The surface this nanobody covers belongs to a DUF6129 family protein from Aeromonadaceae. It combines a largely hydrophobic patch of strand residues with a short acidic helix and the loop after it, and extends to a pair of glutamates at the end of the chain. All structures and binding outcomes here come from computer prediction, and none has been measured in an experiment.

The target sequence: MAAISENLLVQIAAAVAKNGFDKAGRSTVQQQFPDIKLTYCLLDEMGPKEPFREYDGFSLFLVGNSDHCLSLTNILNEATGVVLAEE

The starting nanobody: QVQLQESGGGLVQPGGSLRLSCSASGSTSNIFGLGWYRQALGKQRELVANINLFSLTDYIDSVKGRFTISRDNAKNMVYLQMNSLKPEDTAVYFCNAIARAGRGSRGSYDYWGQGTQVTVSS

Predicted structure:
Amino acid sequence: MAAISENLLVQIAAAVAKNGFDKAGRSTVQQQFPDIKLTYCLLDEMGPKEPFREYDGFSLFLVGNSDHCLSLTNILNEATGVVLAEE
Amino acid sequence: QVQLQESGGGLVQPGGSLRLSCSASGSTSNIFGLGWYRQALGKQRELVANINLFSLTDYIDSVKGRFTISRDNAKNMVYLQMNSLKPEDTAVYFCNAIARAGRGSRGSYDYWGQGTQVTVSS
Repeated sequence: MAAISENLLVQIAAAVAKNGFDKAGRSTVQQQFPDIKLTYCLLDEMGPKEPFREYDGFSLFLVGNSDHCLSLTNILNEATGVVLAEE
Repeated sequence: QVQLQESGGGLVQPGGSLRLSCSASGSTSNIFGLGWYRQALGKQRELVANINLFSLTDYIDSVKGRFTISRDNAKNMVYLQMNSLKPEDTAVYFCNAIARAGRGSRGSYDYWGQGTQVTVSS
């Protein structure tokens, strides 16, 4: 599984901000990061969970270690994917 | 429309356990959040626990370690296992569902059951 570095996280966030949240934008970002699992949702679908990073118009959550359901982490080197939650 | 029906409430002694069940029916495919709220006499309704479509759970501090929310998607059921009950847990417990207002919509609707009484008393 690919580890998420701070530099990679910055690149993901920039790509999301540039491309937006419609079907075409999500597809563009997914193609840029083929080794990272990207999950899109609306922020209210995450409930009261605190994001790892907050950006203008969306929040980012790190996910790791469980394929059965999302398992949130605040530790980059444990993360295997991200949730991108549109505000 | 989503219809919710609670069951499992009752009278229990302090330290006891109860399991609440909530059956969801109707247009359940748009549900993205399920939870339990409670309202004690003379107080505002408060969140107790919720679970989202990713099975992420949240609890208020006063019930952490004692209460567990879970769901069974095949049966459209959500449960609240309540252990180590205290008199302070006495309340009417309500099942809540949050559903998207429509396909592609950013809006949502809350749905509520009628409530089930939990009384923790000697």

Both chains are numbered sequentially, without an antibody numbering scheme. At the start, the binder's CDR1 rests Phe32 on the target's Asp44 and Glu45. In CDR2, Asn52 hydrogen-bonds to the backbone of target Glu45, Phe54 and Leu56 cover the hydrophobic patch, and Thr57 and Asp58 meet target Lys49. CDR3 supplies Arg100, which forms salt bridges with target Asp44 and Glu45, and Arg106, which pairs with target Glu86. Each step adds several mutations to the parent, the best design so far, and is compared with it.

Step 1, N50A+L56I+R106K, leaves predicted affinity about the same. Ala50 gives up a faint contact with target Pro48, while Ile56 keeps target Leu72 and adds Met46. Lys106 does what the arginine did, lying against target Leu42, pairing with Glu86 and hydrogen-bonding to the backbone of Glu87. Either positive side chain seems able to serve here. The parent stays.

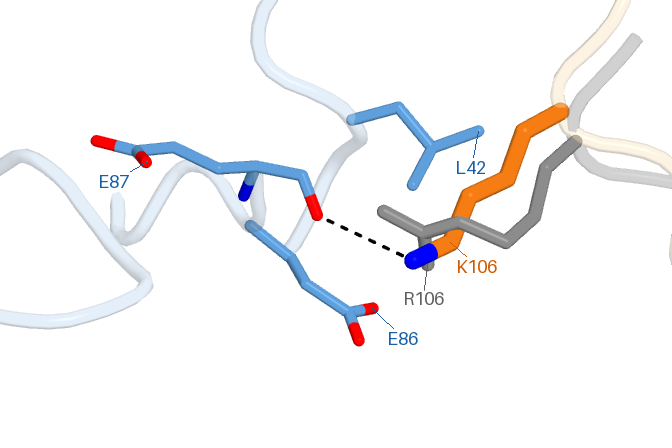
R106K beside target Leu42, Glu86 and Glu87, with the old side chain in gray, the new one in orange and target residues in blue. Throughout, dashed lines are the polar contacts of just the one model drawn; the text goes by what most predictions agree on, which may be fewer bonds.

With L34M+F54L+D58W, predicted affinity rises. The binder's Phe54 touched target Thr39, Cys41, Met46 and Leu70, whereas the smaller leucine sits on Thr39 and Val83. Trp58 gives up the aspartate's salt bridge to target Lys49 but spreads its broad ring along Met46, Gly47, Pro48 and Lys49, which plausibly repays the loss. Position 34 makes no lasting contact before or after. Elsewhere, binder Leu56 gains target Met46 and binder Arg100 gains target Leu42. All three mutations carry forward.

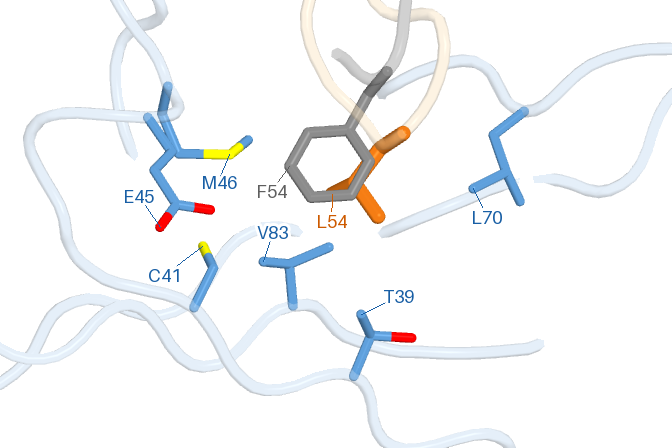
F54L among target Thr39, Cys41, Met46, Leu70 and Val83.

G33A+L53K+S55G+I98K is favored by the calculation. None of these binder positions holds a steady contact with the target, before or after, although binder Arg100 now lies against target Glu45 as well as pairing with it. A change in loop shape, or added positive charge facing an acidic surface, might contribute, but the contacts do not settle it. This design becomes the parent.

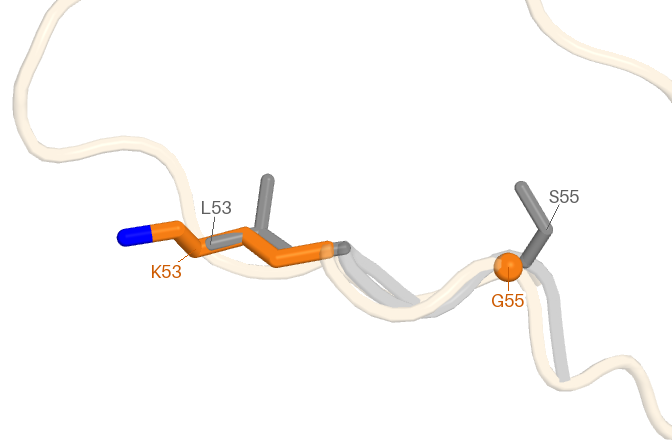
L53K and S55G, with no target residue near enough to be drawn.

In step 4, F32R+W58L+R100Y makes predicted affinity fall sharply, and the model cannot place the binder with confidence. In the parent, Phe32 and Arg100 both engage the target's acidic helix, and Trp58 covers the stretch that follows. All three change at once, and a new arginine at 32 evidently does not make up for it.

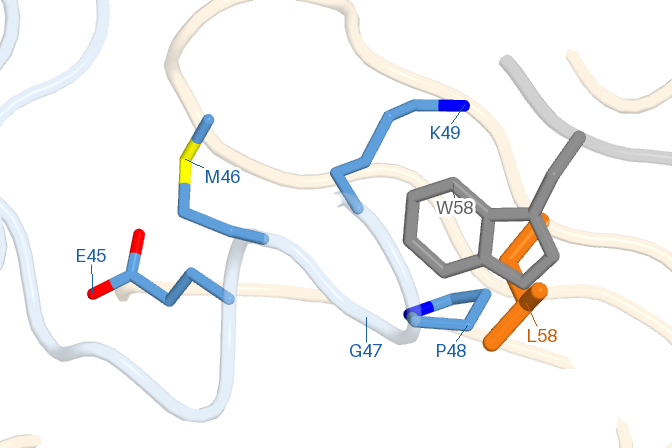
W58L beside the target stretch from Glu45 to Lys49.

L54I+L56I+R100Y+S105L is strongly disfavored, with no reliable arrangement of the two chains. The isoleucines keep CDR2 hydrophobic, and Ser105 only grazed target Leu42. The starkest chemical loss is at binder position 100, since a neutral tyrosine cannot form salt bridges with target Asp44 and Glu45.

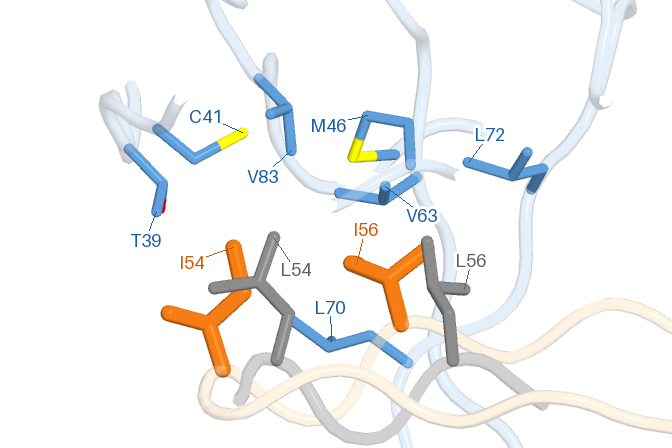
L54I and L56I near target Thr39, Met46, Leu70, Leu72 and Val83.

The calculation also strongly disfavors N52W+L54F+R100M and finds no dependable binding mode. Methionine keeps much of arginine's length but none of its charge. Tryptophan puts a large ring where the binder's small Asn52 reached the backbone of target Glu45. Either could be costly, while Phe54 at least fitted in the starting design.

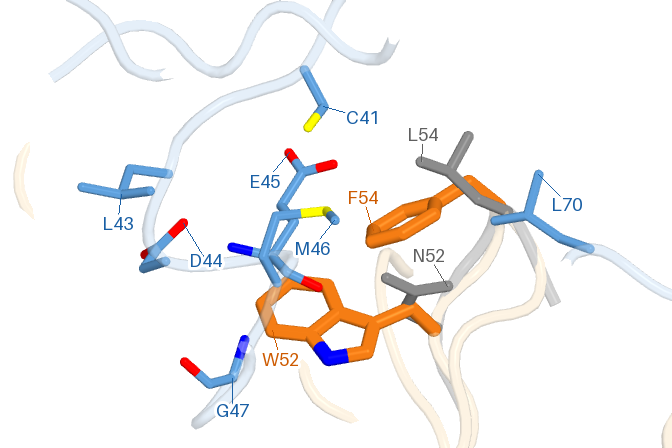
L54F and N52W, laid onto the parent's pose, near target Cys41, Glu45, Met46 and Leu70.

F32Y+L54F+L56T is predicted to destabilize the complex greatly, leaving its geometry uncertain even with both contacting arginines intact. The binder's Leu56 lay on target Met46, Leu70 and Leu72, a greasy site that a short, polar threonine would probably fill poorly. The two aromatic swaps may share the blame.

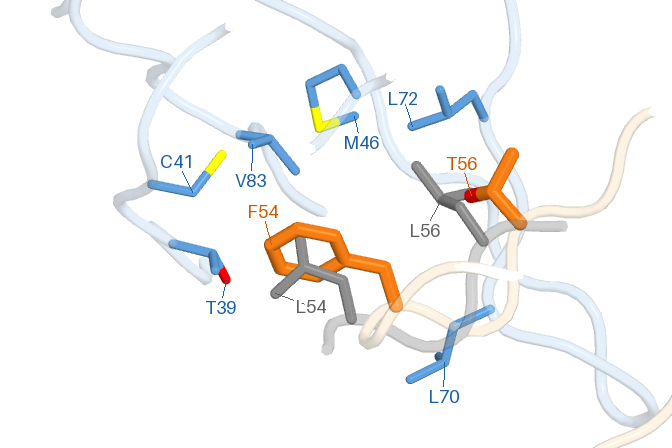
L54F and L56T near target Thr39, Met46, Leu70, Leu72 and Val83.

Predicted affinity falls with L54M+W58L+R106K, the eighth step. Met54 trades target Thr39 for Cys41 and Met46 while keeping Val83. Leu58 reaches only target Pro48 and Lys49, losing the tryptophan's hold on Met46 and Gly47. Lys106 retains the salt bridge and backbone hydrogen bond, and was tolerated in step 1, so positions 54 and 58 are the likelier causes.

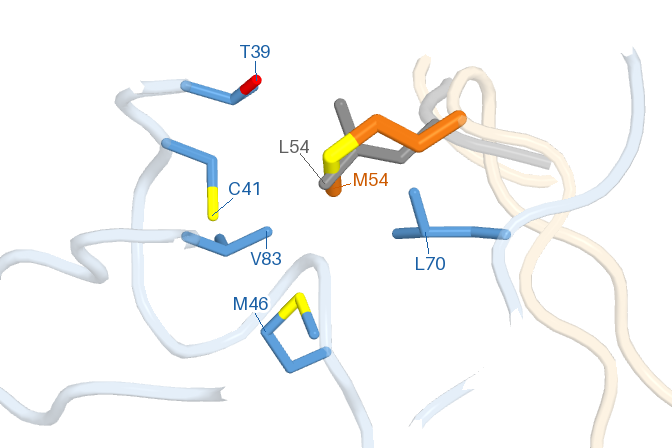
L54M among target Thr39, Cys41, Met46, Leu70 and Val83.

For F32Y+L54F+R100Y+S105Y, predicted affinity drops steeply. Tyr32 stays on target Glu45, Phe54 recovers its original contacts, and Tyr105 finds no steady partner. Tyr100 touches and hydrogen-bonds to target Glu45, but both salt bridges are gone, and neither it nor binder Arg106 reaches target Leu42. A neutral hydrogen bond looks like a poor substitute for charge pairing on this helix.

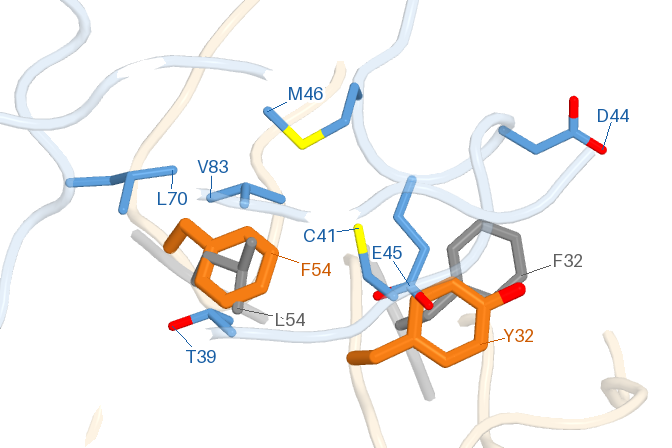
L54F and F32Y near target Thr39, Cys41, Asp44, Glu45, Met46 and Leu70.

F32V+L54V+W58T+R106Y is heavily disfavored, and no clear docking position emerges. Three binder side chains shrink, probably covering less of target Glu45, the Thr39 and Val83 site, and the Met46 to Lys49 stretch. The fourth loses the charge that paired with target Glu86. The damage cannot be pinned on any one of them.

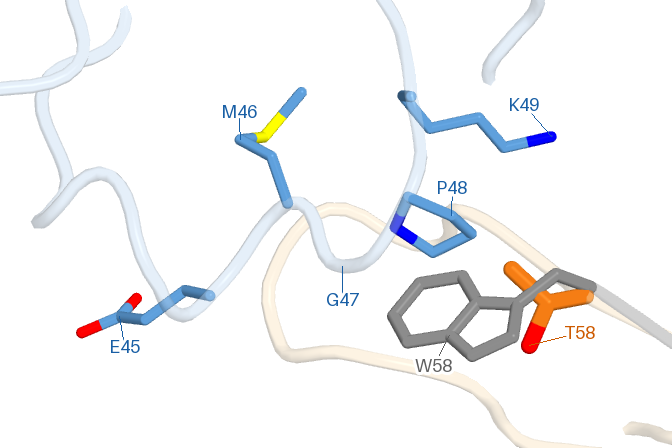
W58T, laid onto the parent's pose, beside target residues Glu45 to Lys49.

Step 11 brings F32Y+S105V+R106E and a large fall in predicted affinity. Tyr32 still rests on target Glu45, and Val105 loses only a marginal contact. Glu106, however, keeps none of the arginine's contacts with target Leu42, Glu86 and Glu87. Repulsion between like charges is a natural explanation.

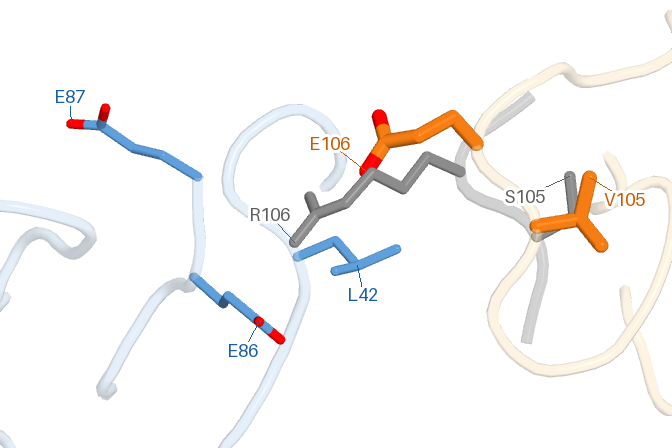
R106E and S105V near target Leu42, Glu86 and Glu87.

W58Y+G102S+Y109V is predicted to destabilize the complex. Like leucine before it, Tyr58 covers target Pro48 and Lys49 but misses Met46 and Gly47, suggesting that a single ring is too small. Binder positions 102 and 109 have no steady contacts in either form. Elsewhere, Phe32 gains target Asp44, Leu56 gains target Ser71, and Arg106 lies less closely against target Glu86.

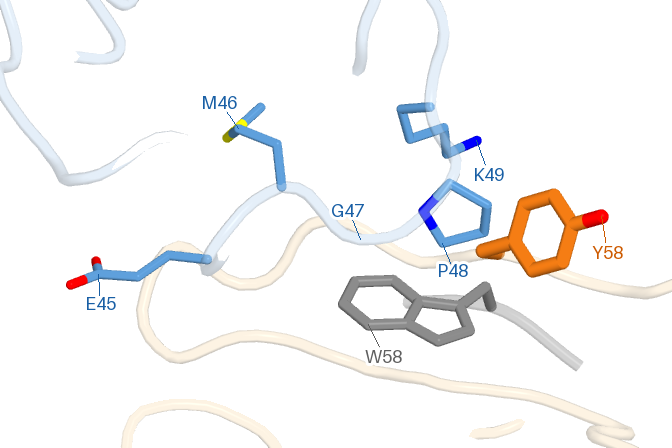
W58Y beside the target stretch from Glu45 to Lys49.

With F32Y+R100Y+R106F, predicted affinity falls a long way and the binder has no trustworthy placement. Both contacting arginines become aromatic. Rings could in principle cover target Leu42, but they cannot supply the salt bridges to Asp44, Glu45 and Glu86.

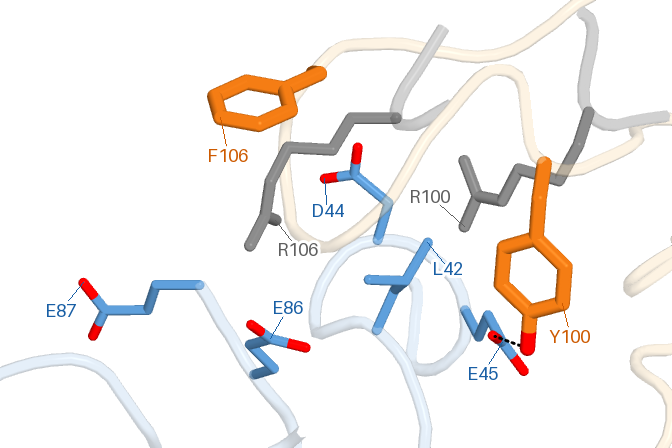
R100Y and R106F near target Leu42, Asp44, Glu45, Glu86 and Glu87.

F32P+L54M+T57S+R100K is strongly disfavored, and the binder shifts on the target. Pro32 still touches target Glu45, but Met54 keeps only Thr39, and the backbone hydrogen bond from binder position 57 moves from target Lys49 to Leu70. Lys100 pairs with target Asp44 alone, and binder Asn52 loses its hydrogen bond. Arginine's forked tip may be better at spanning two acids, though the shift blurs that comparison.

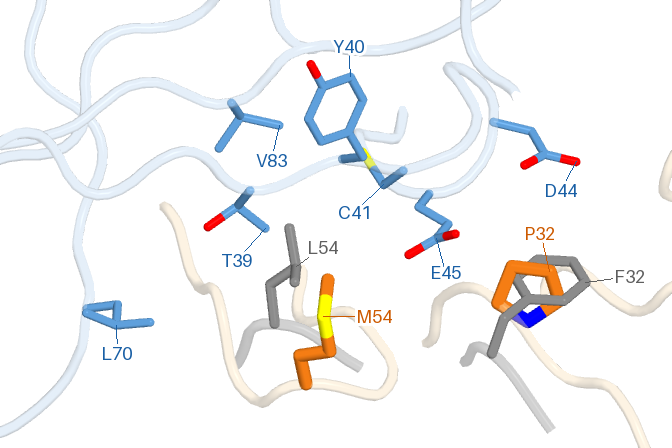
L54M and F32P near target Thr39, Cys41, Asp44, Glu45 and Val83.

In step 15, L56F+T57V+R100Y+R106Y is predicted to weaken binding severely, with no well-defined complex. Phe56 adds bulk against target Met46, Leu70 and Leu72, and valine could still offer the backbone hydrogen bond that Thr57 made. Any benefit is hidden, probably by the renewed loss of both arginines.

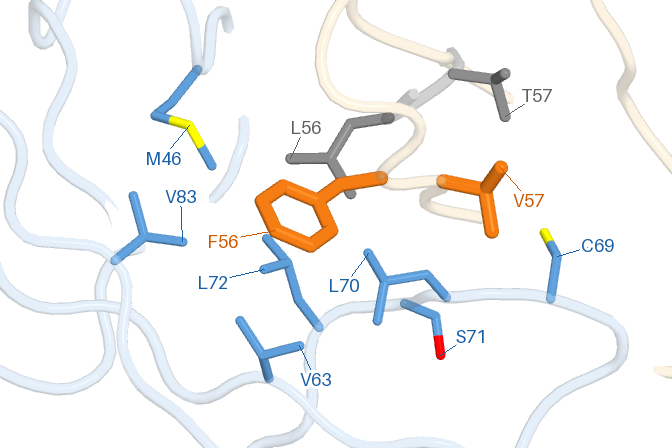
L56F and T57V near target Met46, Val63, Leu70, Ser71 and Leu72.

F32G+L54G+R106I sends predicted affinity far down, and the binder's position is unresolved. The glycines remove the side chains that covered target Glu45, Thr39 and Val83, and may loosen their loops. Isoleucine could suit target Leu42 but offers Glu86 no charge.

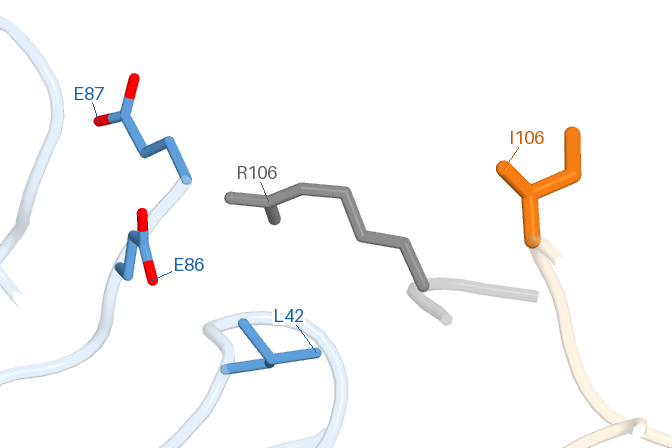
R106I, laid onto the parent's pose, near target Leu42, Glu86 and Glu87.

The calculation comes out heavily against N52Y+L54R+T57N, again without a convincing docked structure. Tyr52 replaces the small amide that bonded to the backbone of target Glu45. Arg54 brings a charge to the largely nonpolar site at target Thr39 and Val83, and Asn57 alters the residue whose backbone met Lys49. Changes confined to CDR2 thus appear enough to upset the interface.

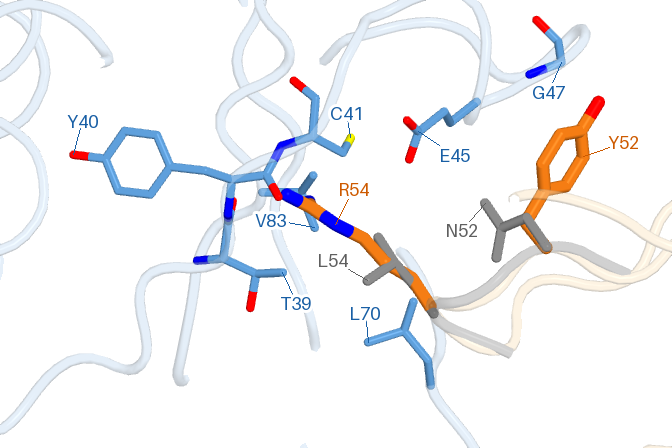
L54R and N52Y, laid onto the parent's pose, near target Thr39, Glu45, Leu70 and Val83.

G102S+R103S+Y109V is predicted to stabilize the complex. None of these CDR3 positions contacts the target steadily, so the effect is presumably indirect. The binder's Phe32 gains target Asp44, framework Leu47 gains target Pro48, and Leu56 gains target Lys49, while Arg106 lies less closely on target Glu86 but keeps the salt bridge. Step 12 shared two of these mutations, so either W58Y hurt there, R103S helps here, or both. This is the new parent.

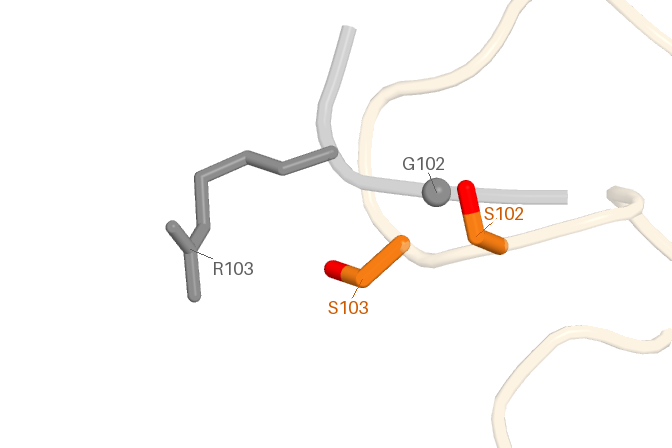
G102S and R103S, with no target residue near enough to be drawn.

N50S+N52S+G55E+R106Y produces a steep fall in predicted affinity, and the model offers no secure placement. Binder Asn50 and Gly55 only brushed target Lys49 and Leu70, though Glu55 would put a charge beside that leucine. Ser52 may be too short to reach the backbone of target Glu45, and Tyr106 cannot form the salt bridge with target Glu86.

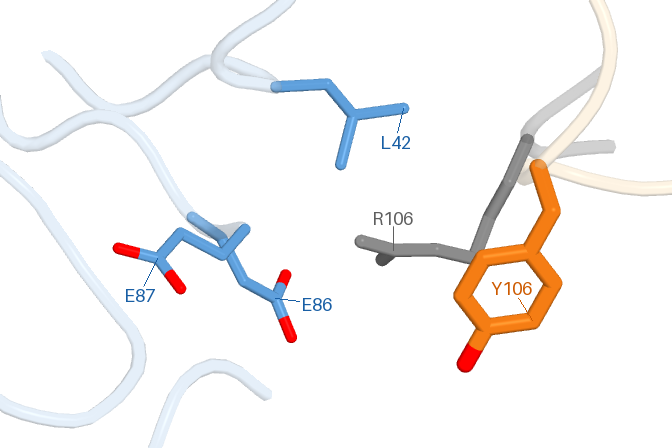
R106Y, laid onto the parent's pose, near target Leu42, Glu86 and Glu87.

The best design overall comes from step 18. It carries L34M+F54L+D58W, G33A+L53K+S55G+I98K and G102S+R103S+Y109V, with a confidently modelled interface and predicted affinity far above that of the start.

Its sequence: QVQLQESGGGLVQPGGSLRLSCSASGSTSNIFAMGWYRQALGKQRELVANINKLGLTWYIDSVKGRFTISRDNAKNMVYLQMNSLKPEDTAVYFCNAKARASSGSRGSVDYWGQGTQVTVSS

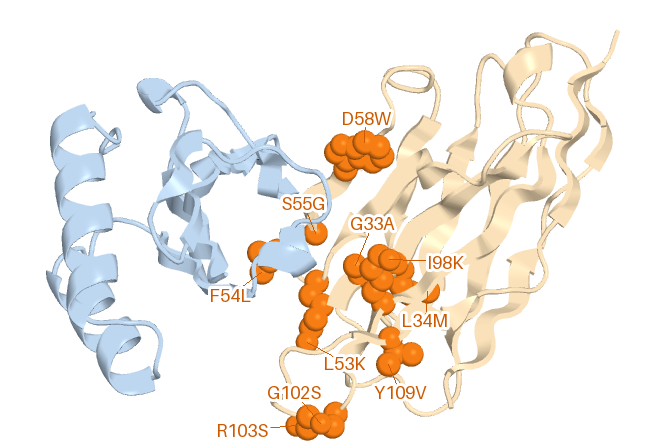
The whole final complex, with the target in pale blue, the binder in pale orange and side chains that differ from the start as orange spheres.

Because mutations always came in groups, this target's preferences are inferred from patterns. The predictions favor positive side chains facing its acids: arginine at binder position 100 for Asp44 and Glu45, and arginine or possibly lysine at 106 for Glu86 and the backbone of Glu87. They also favor keeping the binder's Phe32 against the acidic helix and its small, polar Asn52 on the backbone of target Glu45.

Over the hydrophobic patch, the predictions favor leucines: binder Leu54 on target Thr39 and Val83, and binder Leu56 nestled among target Met46, Lys49, Val63, Leu70, Ser71 and Leu72, where isoleucine was once tolerated. Tryptophan is favored at binder position 58, over target Pro48 and Lys49, though its contacts with Met46 and Gly47 are absent from the final design and may not be the whole reason.

The calculation disfavors designs that put neutral residues at binder positions 100 or 106, an acid at 106, polar residues at 54 or 56, smaller side chains at 58, or replacements at 32 or 52. With those contacts kept, it favors some changes to loop residues that do not themselves hold the target.